A binder for this site had to meet two kinds of chemistry at once: exposed glutamates, which call for positive partners, and neighboring patches of valine, proline and bare backbone, which call for a close fit. The target was an RNA-binding S4 domain-containing protein from Actinomycetota, and the binder was a nanobody, numbered sequentially along its chain. All structures here were modeled, so every effect on binding is a prediction, not a measurement.

Target sequence: MTSEPVIEVPIHDDAIRLGQLLKLSGVVEDGAEARELIQTGRVSVDGEVETRRAHQVAPGSRVELPGVVLTVVHAGTES

Starting nanobody, the initial working design: QVQLQESGGGLVQPGGSLRLSCAASGSISHVIRPGWYRQTPGNQRELVATIANNGTTEYADSLKGRFTISRENAENTVYLQMNSLKPEDTAIYYCKYLIMISRTRPERYWGQGTQVTVSS

Structure prediction before any mutation:
């Protein structure tokens, strides 16, 4: 499918760990589910597959996983 | 509103098989990785399996290939085939649909739960 839904995910810090990002966005139920997706190569960050849950993701990054795209933004600028 | 209906649970002997199904009805739009979770008394609900639109599956490590998730795209139904069942698989099994209504957060819908009991 050519157009995946996009979720805008605000974060308060300068970065968030990839596993925590998936949990925060509501697309997984817990860390174990996030780990399965990440470690099996289902998640990319800014166009490159990332297999480490602890990879830091900063505002401005685009994260893709099966069925959805996440865009990370800084919560302090949200209206 | 979306409603989920699980079926296929019950009492089975160790080594047996069950096939769970979860049919979604109501206002369905974009479904993101529907799946199955299970819960035993006194414990948190845990992942069993999920399946994405492109057929990509994920399973909890502990299942060791005994369970298979599948979906019927045209019918908004997901299935969980459970083989070689063990007493520790006894739990309430819940299906979950994650549905995007707009570009906001996904909405989470849970089924009512179906009991699976594995006992001799």
């Amino acid at each position: 499918m050519t157009s995946e839904p996009v979720i805008e995910v605000p974060i308060h810090d300068d970065a968030i760990r990839l596993g925590q990002l998936l949990k925060l966005s509501g697309v997984v139920e817990d860390g174990a589910e996030a780990r399965e997706l990440i470690q099996t190569g289902r998640v990319s960050v800014d166009g490159e597959v990332e297999t480490r849950r602890a990879h830091q993701v900063a505002p401005g990054s685009r994260v893709e996983l099966p069925g959805v795209v996440l865009t990370v933004v800084h919560a302090g600028t949200e209206s | 509103q979306v409603q989920l209906q699980e079926s296929g649970g019950g009492l089975v002997q160790p080594g047996g098989s069950l096939r769970l199904s979860c049919a979604a009805s109501g206002s369905i739009s974009h479904v993101i990785r529907p799946g199955w979770y299970r819960q035993t008394p006194g414990n948190q609900r845990e992942l069993v399996a999920t399946i994405a639109n492109n057929g990509t599956t994920e399973y909890a490590d502990s299942l060791k290939g005994r369970f298979t998730i599948s979906r019927e795209n045209a019918e908004n139904t997901v299935y969980l085939q459970m083989n070689s069942l063990k007493p520790e698989d006894t739990a309430i099994y819940y299906c979950k649909y994650l549905i995007m209504i707009s570009r906001t957060r996904p909405e989470r819908y849970w089924g009512q739960g179906t009991q699976v009991t594995v006992s001799s």

The first step combined E58W in CDR2 with L98S and R108K in CDR3. E58 had touched target E36, L37, T40 and R42, L98 had rested on target V27, and R108 had bonded to target G26 and E29. The variant ranked far worse, with no reliable binding geometry. Losing the salt bridge to target R42 and a hydrophobic contact together may have cost too much.

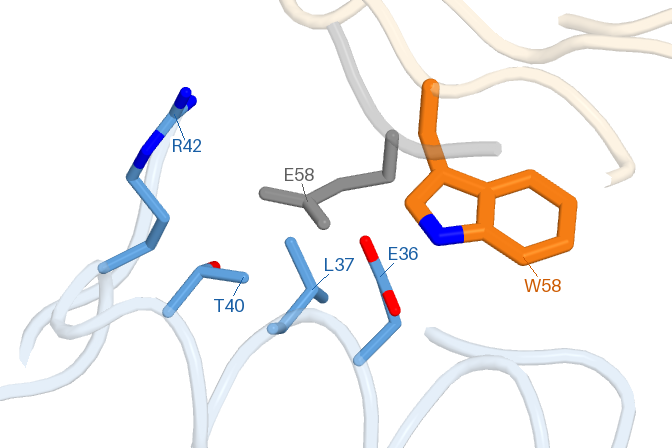
E58W beside target E36, L37, T40 and R42, with the old side chain gray, the new one orange and target residues blue. Throughout, dashed lines are the polar contacts of just the one model drawn; the discussion ignores those that don't recur across predictions.

Next came T50D, E58D and P106F. CDR2's T50 had grazed target E33, E58 had paired with target R42, and CDR3's P106 had lain against target I7 and G26. The calculation strongly disfavored the set and could not place it confidently. An aspartate near target E33 may have been repelled, or the phenylalanine crowded.

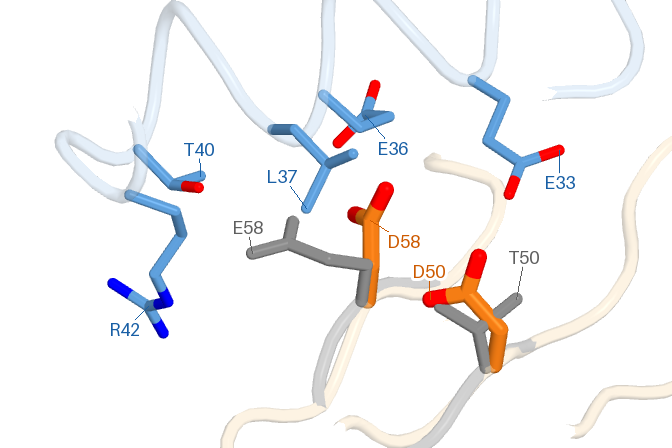
E58D and T50D near target E33, E36 and R42.

P106G alone removed the ring that lay on target I7 and G26. The ranking was essentially unchanged. Glycine formed a backbone hydrogen bond with target S25, but the pose shifted and binder R33 and Y37 lost their bonds to target E33, so gains and losses may have canceled.

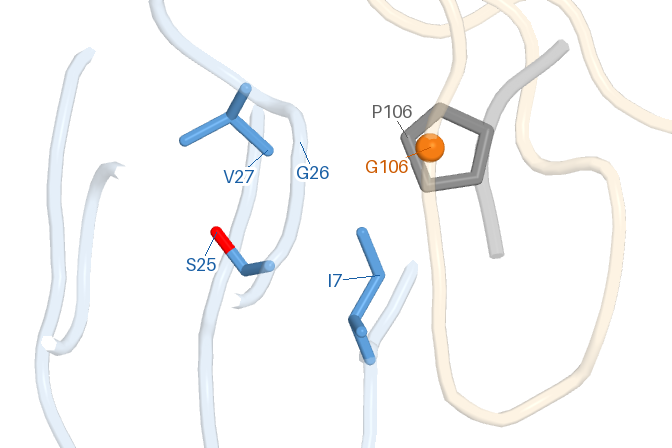
P106G beside target I7, S25 and G26.

Another step joined T56N, L98F and R108D. T56 in CDR2 had touched target R42 and P66, L98 target V27, and R108 target G26 and E29. This was a much poorer predicted binder, lacking a dependable pose. Aspartate facing target E29 plausibly turned attraction into repulsion.

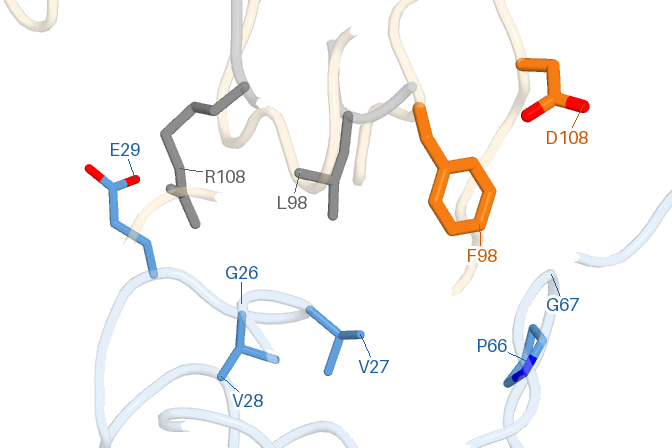
L98F and R108D near target V27 and E29.

R103L replaced a CDR3 arginine that only brushed target V6, I7 and E8. It ranked about level with the working design. Leucine made a backbone hydrogen bond with target E8, an interaction that needs no particular side chain.

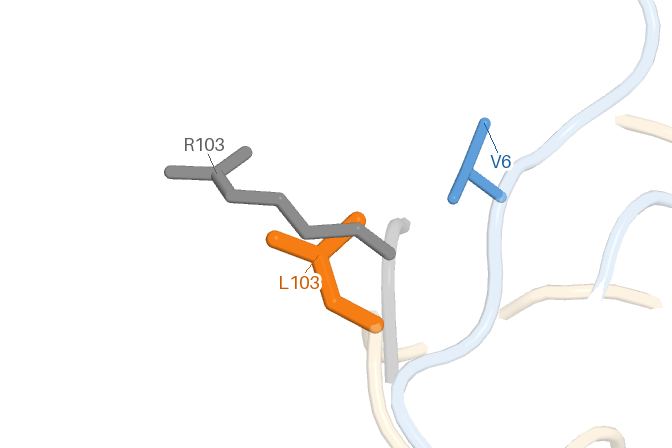
R103L beside target V6.

R103L was then tried with T57V, at a CDR2 residue skimming target R42, and P106E, at the contact with target I7 and G26. Together they were predicted to destabilize the complex severely, and no trustworthy pose emerged. Since R103L alone was tolerated, suspicion fell mainly on a charge placed against a nonpolar patch.

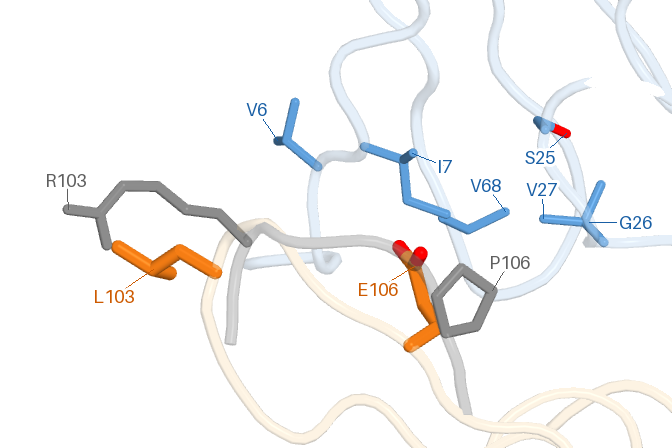
R103L and P106E near target V6, I7 and G26.

R33H, E58Y and T104D followed. CDR1's R33 had engaged target V27, E33 and P66, E58 had paired with target R42, and CDR3's T104 had grazed target I7. The design ranked far worse and could not be positioned with confidence, perhaps because neither histidine nor tyrosine could replace the salt bridges.

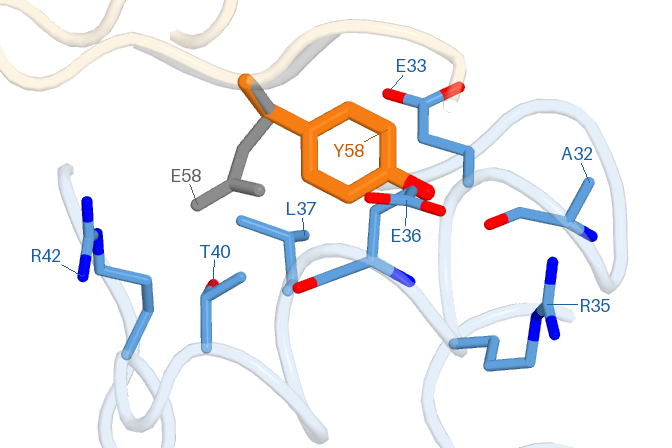
E58Y among target E36, L37, T40 and R42.

P106Y put an aromatic ring where proline had met target I7 and G26. The calculation heavily disfavored it, finding no convincing pose. Given that glycine was tolerated, this single mutation suggested limited room at the position.

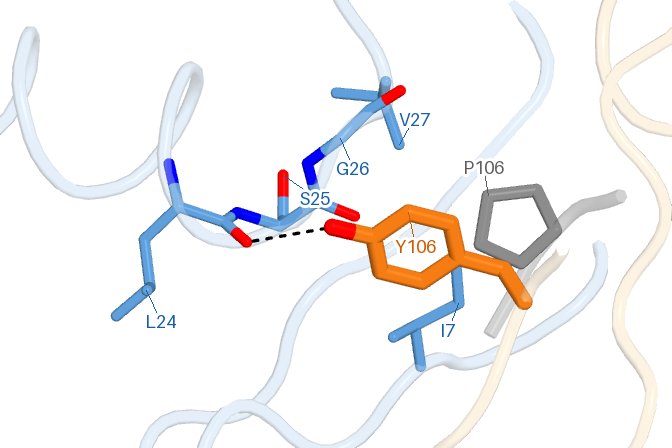
P106Y beside target I7, S25 and G26.

In CDR2, E58D shortened the partner of target R42, while Y59R replaced a residue barely reaching target E36. Predicted binding hardly moved. Aspartate kept the salt bridge but withdrew from target E36, L37 and T40, and arginine stayed peripheral. The charge at 58 seemed to matter more than its reach.

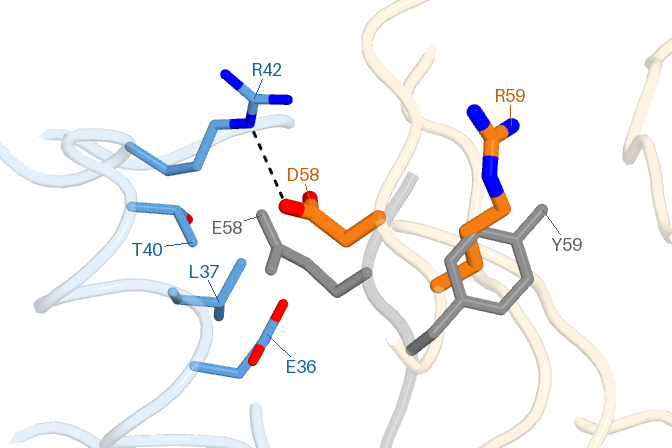
E58D and Y59R near target E36 and R42.

Y59I, L98I and M100A altered the light touch on target E36, the contact with target V27, and CDR3's packing on target P5 and I7, respectively. The result was a comparable predicted binder. Isoleucine 98 still covered V27 and alanine still met P5, suggesting some tolerance for other nonpolar shapes. The starting sequence remained the working design.

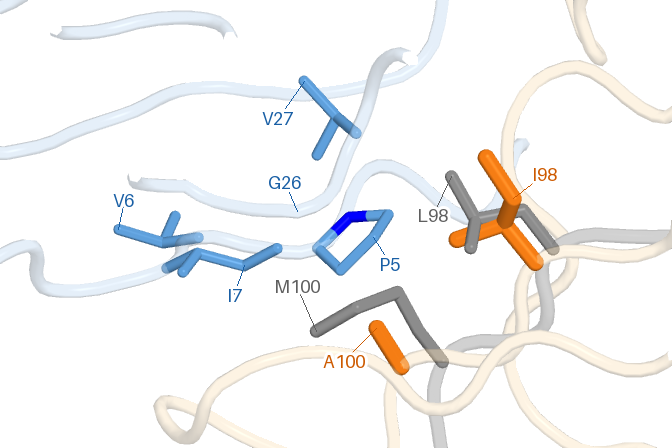
M100A and L98I near target P5, I7 and V27.

P106A and R108I were paired next, replacing the proline on target I7 and G26 and the arginine bonded to target G26 and E29. They were predicted to stabilize the complex and entered the working design. Alanine hydrogen-bonded to the target S25 backbone, and isoleucine packed on target V28 and E29. Binder K96 picked up target E33 as binder R33 lost it. CDR3 may have seated better, although neither mutation was tested alone.

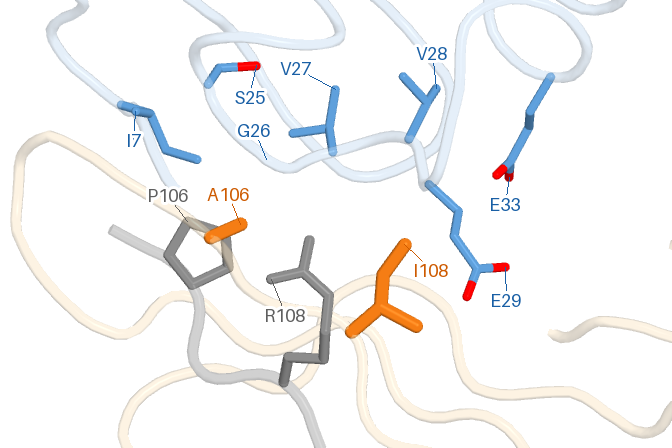
R108I and P106A near target S25, V28 and E29.

H30F changed a CDR1 histidine resting on target P5. The variant ranked better and was carried forward. Phenylalanine touched the same proline, so the contacts offered no clear explanation, though a less polar side chain might suit that surface.

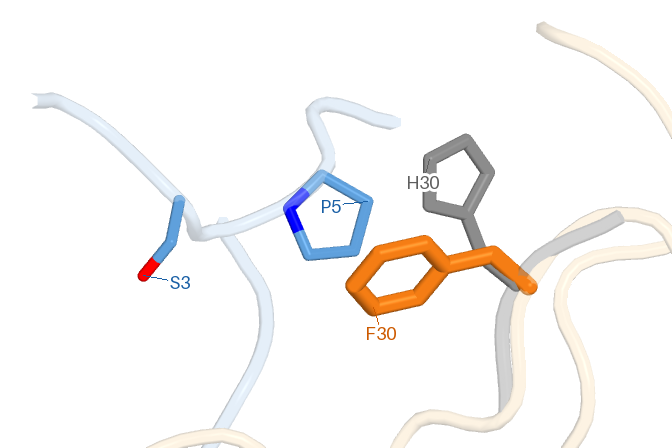
H30F beside target S3 and P5.

The following step made F30L, K96R and L98F. F30 had lain on target P5, CDR3's K96 had paired with target E33, and L98 had touched target V27. Strongly favored by the calculation, this became the working design. Leucine kept the P5 contact, arginine bridged both target E29 and E33, and phenylalanine spread across target G26 through E29. Binder R33 also regained target E33. Broader packing and fuller charge pairing probably helped, but credit could not be divided. L98F had earlier appeared in a much poorer predicted binder, showing how companions can obscure a mutation's effect.

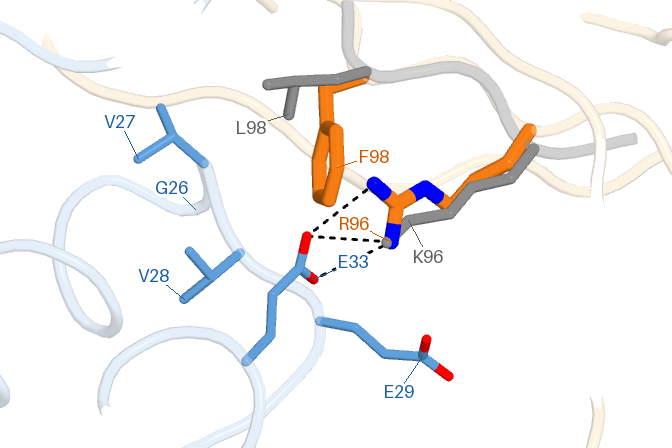
L98F and K96R near target V27, E29 and E33.

A106P restored proline where alanine had bonded to the target S25 backbone. This was predicted to destabilize the complex greatly. Proline returned to target I7 and G26, but the S25 bond vanished, as did the backbone bond from binder R103 to target E8 and the packing of binder T104 on target P10. Proline has no amide hydrogen and restricts the backbone, which likely disturbed the remodeled loop. Because glycine had made the S25 bond without benefit earlier, its value seemed to depend on context.

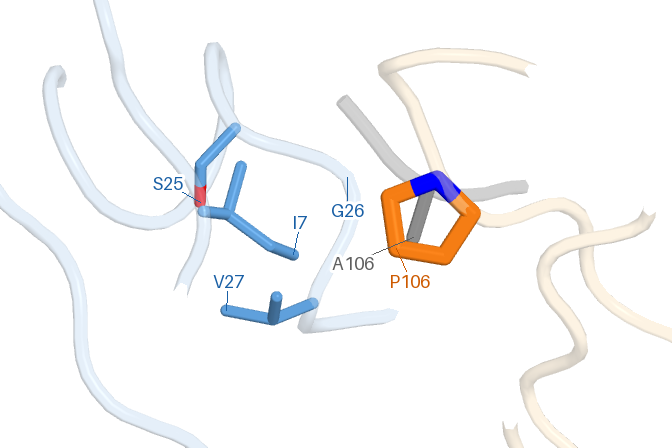
A106P beside target I7, S25 and G26.

I32V, F98H and T104Q came next. CDR1's I32 had packed on target P5, G67 and V68, F98 on target G26 through E29, and T104 on target P10. The variant ranked far worse, with no credible pose. A smaller side chain at 32 and a more polar ring at 98 may have eroded hydrophobic packing.

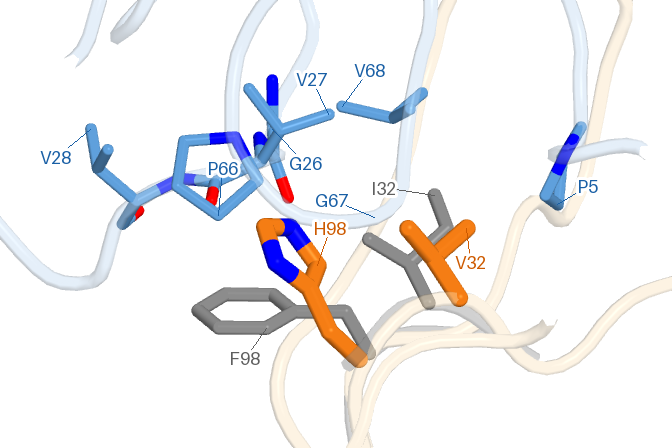
F98H and I32V near target P5, V27 and V68.

L30F, R96K and M100R changed the contacts with target P5, the E29 and E33 pair, and I7, respectively. The outcome was a far poorer predicted binder. Phenylalanine now scarcely reached P5, lysine held only E29, and arginine 100 added a hydrogen bond to the target V6 backbone while staying on I7. That bond apparently could not offset looser packing and the lost salt bridge.

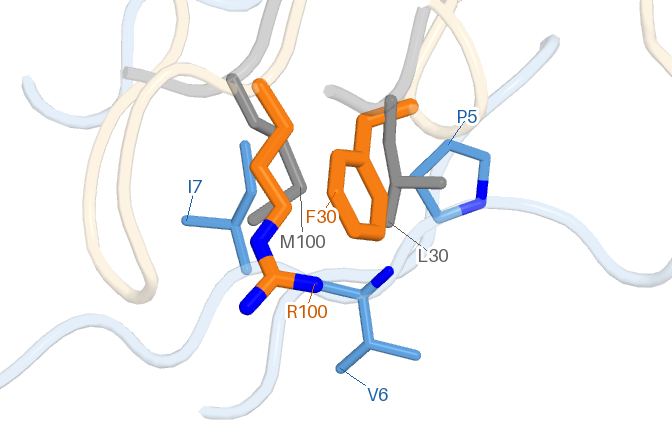
M100R and L30F near target P5, V6 and I7.

R33Y and R96N replaced the arginine touching target V27, E33 and P66 and the one spanning target E29 and E33. The calculation disfavored them sharply and gave no reliable pose, probably because those glutamates were left without their positive partners.

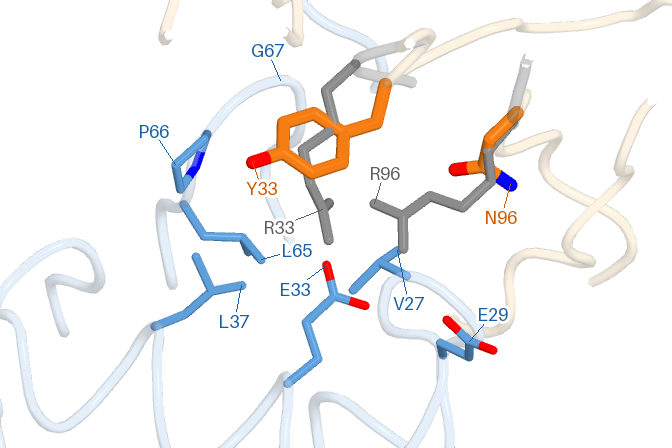
R33Y and R96N near target V27, E29 and E33.

The best design overall carried H30L, K96R, L98F, P106A and R108I. It ranked far better than the start, with a confidently modeled interface.

Final sequence: QVQLQESGGGLVQPGGSLRLSCAASGSISLVIRPGWYRQTPGNQRELVATIANNGTTEYADSLKGRFTISRENAENTVYLQMNSLKPEDTAIYYCRYFIMISRTRAEIYWGQGTQVTVSS

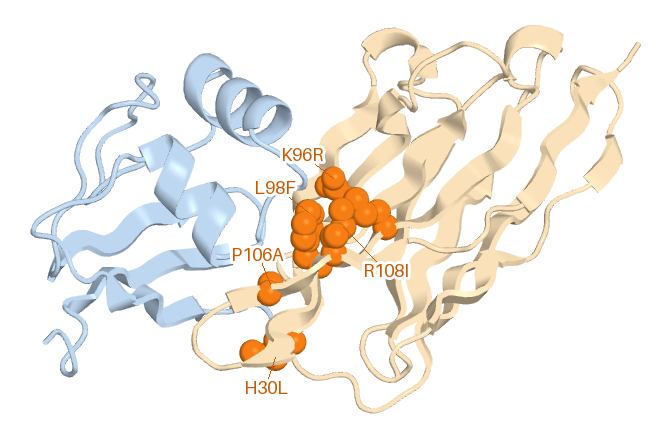
The final complex, with the target pale blue, the binder pale orange and side chains that differ from the start as orange spheres.

For this target, the predictions favored arginines at binder positions 33 and 96 facing target E33 and E29, and an acid at 58 facing target R42. They favored nonpolar packing alongside: leucine 30 and isoleucine 32 around target P5, phenylalanine 98 over target G26 through E29, and isoleucine 108 against E29. Position 106 did best as a small residue able to bond with the target S25 backbone. Bulk at 106, or proline there in the remodeled loop, was disfavored. So were combinations that removed the arginines at 33 and 96 or brought acids near the target's glutamates, although that evidence came from mutations made in groups.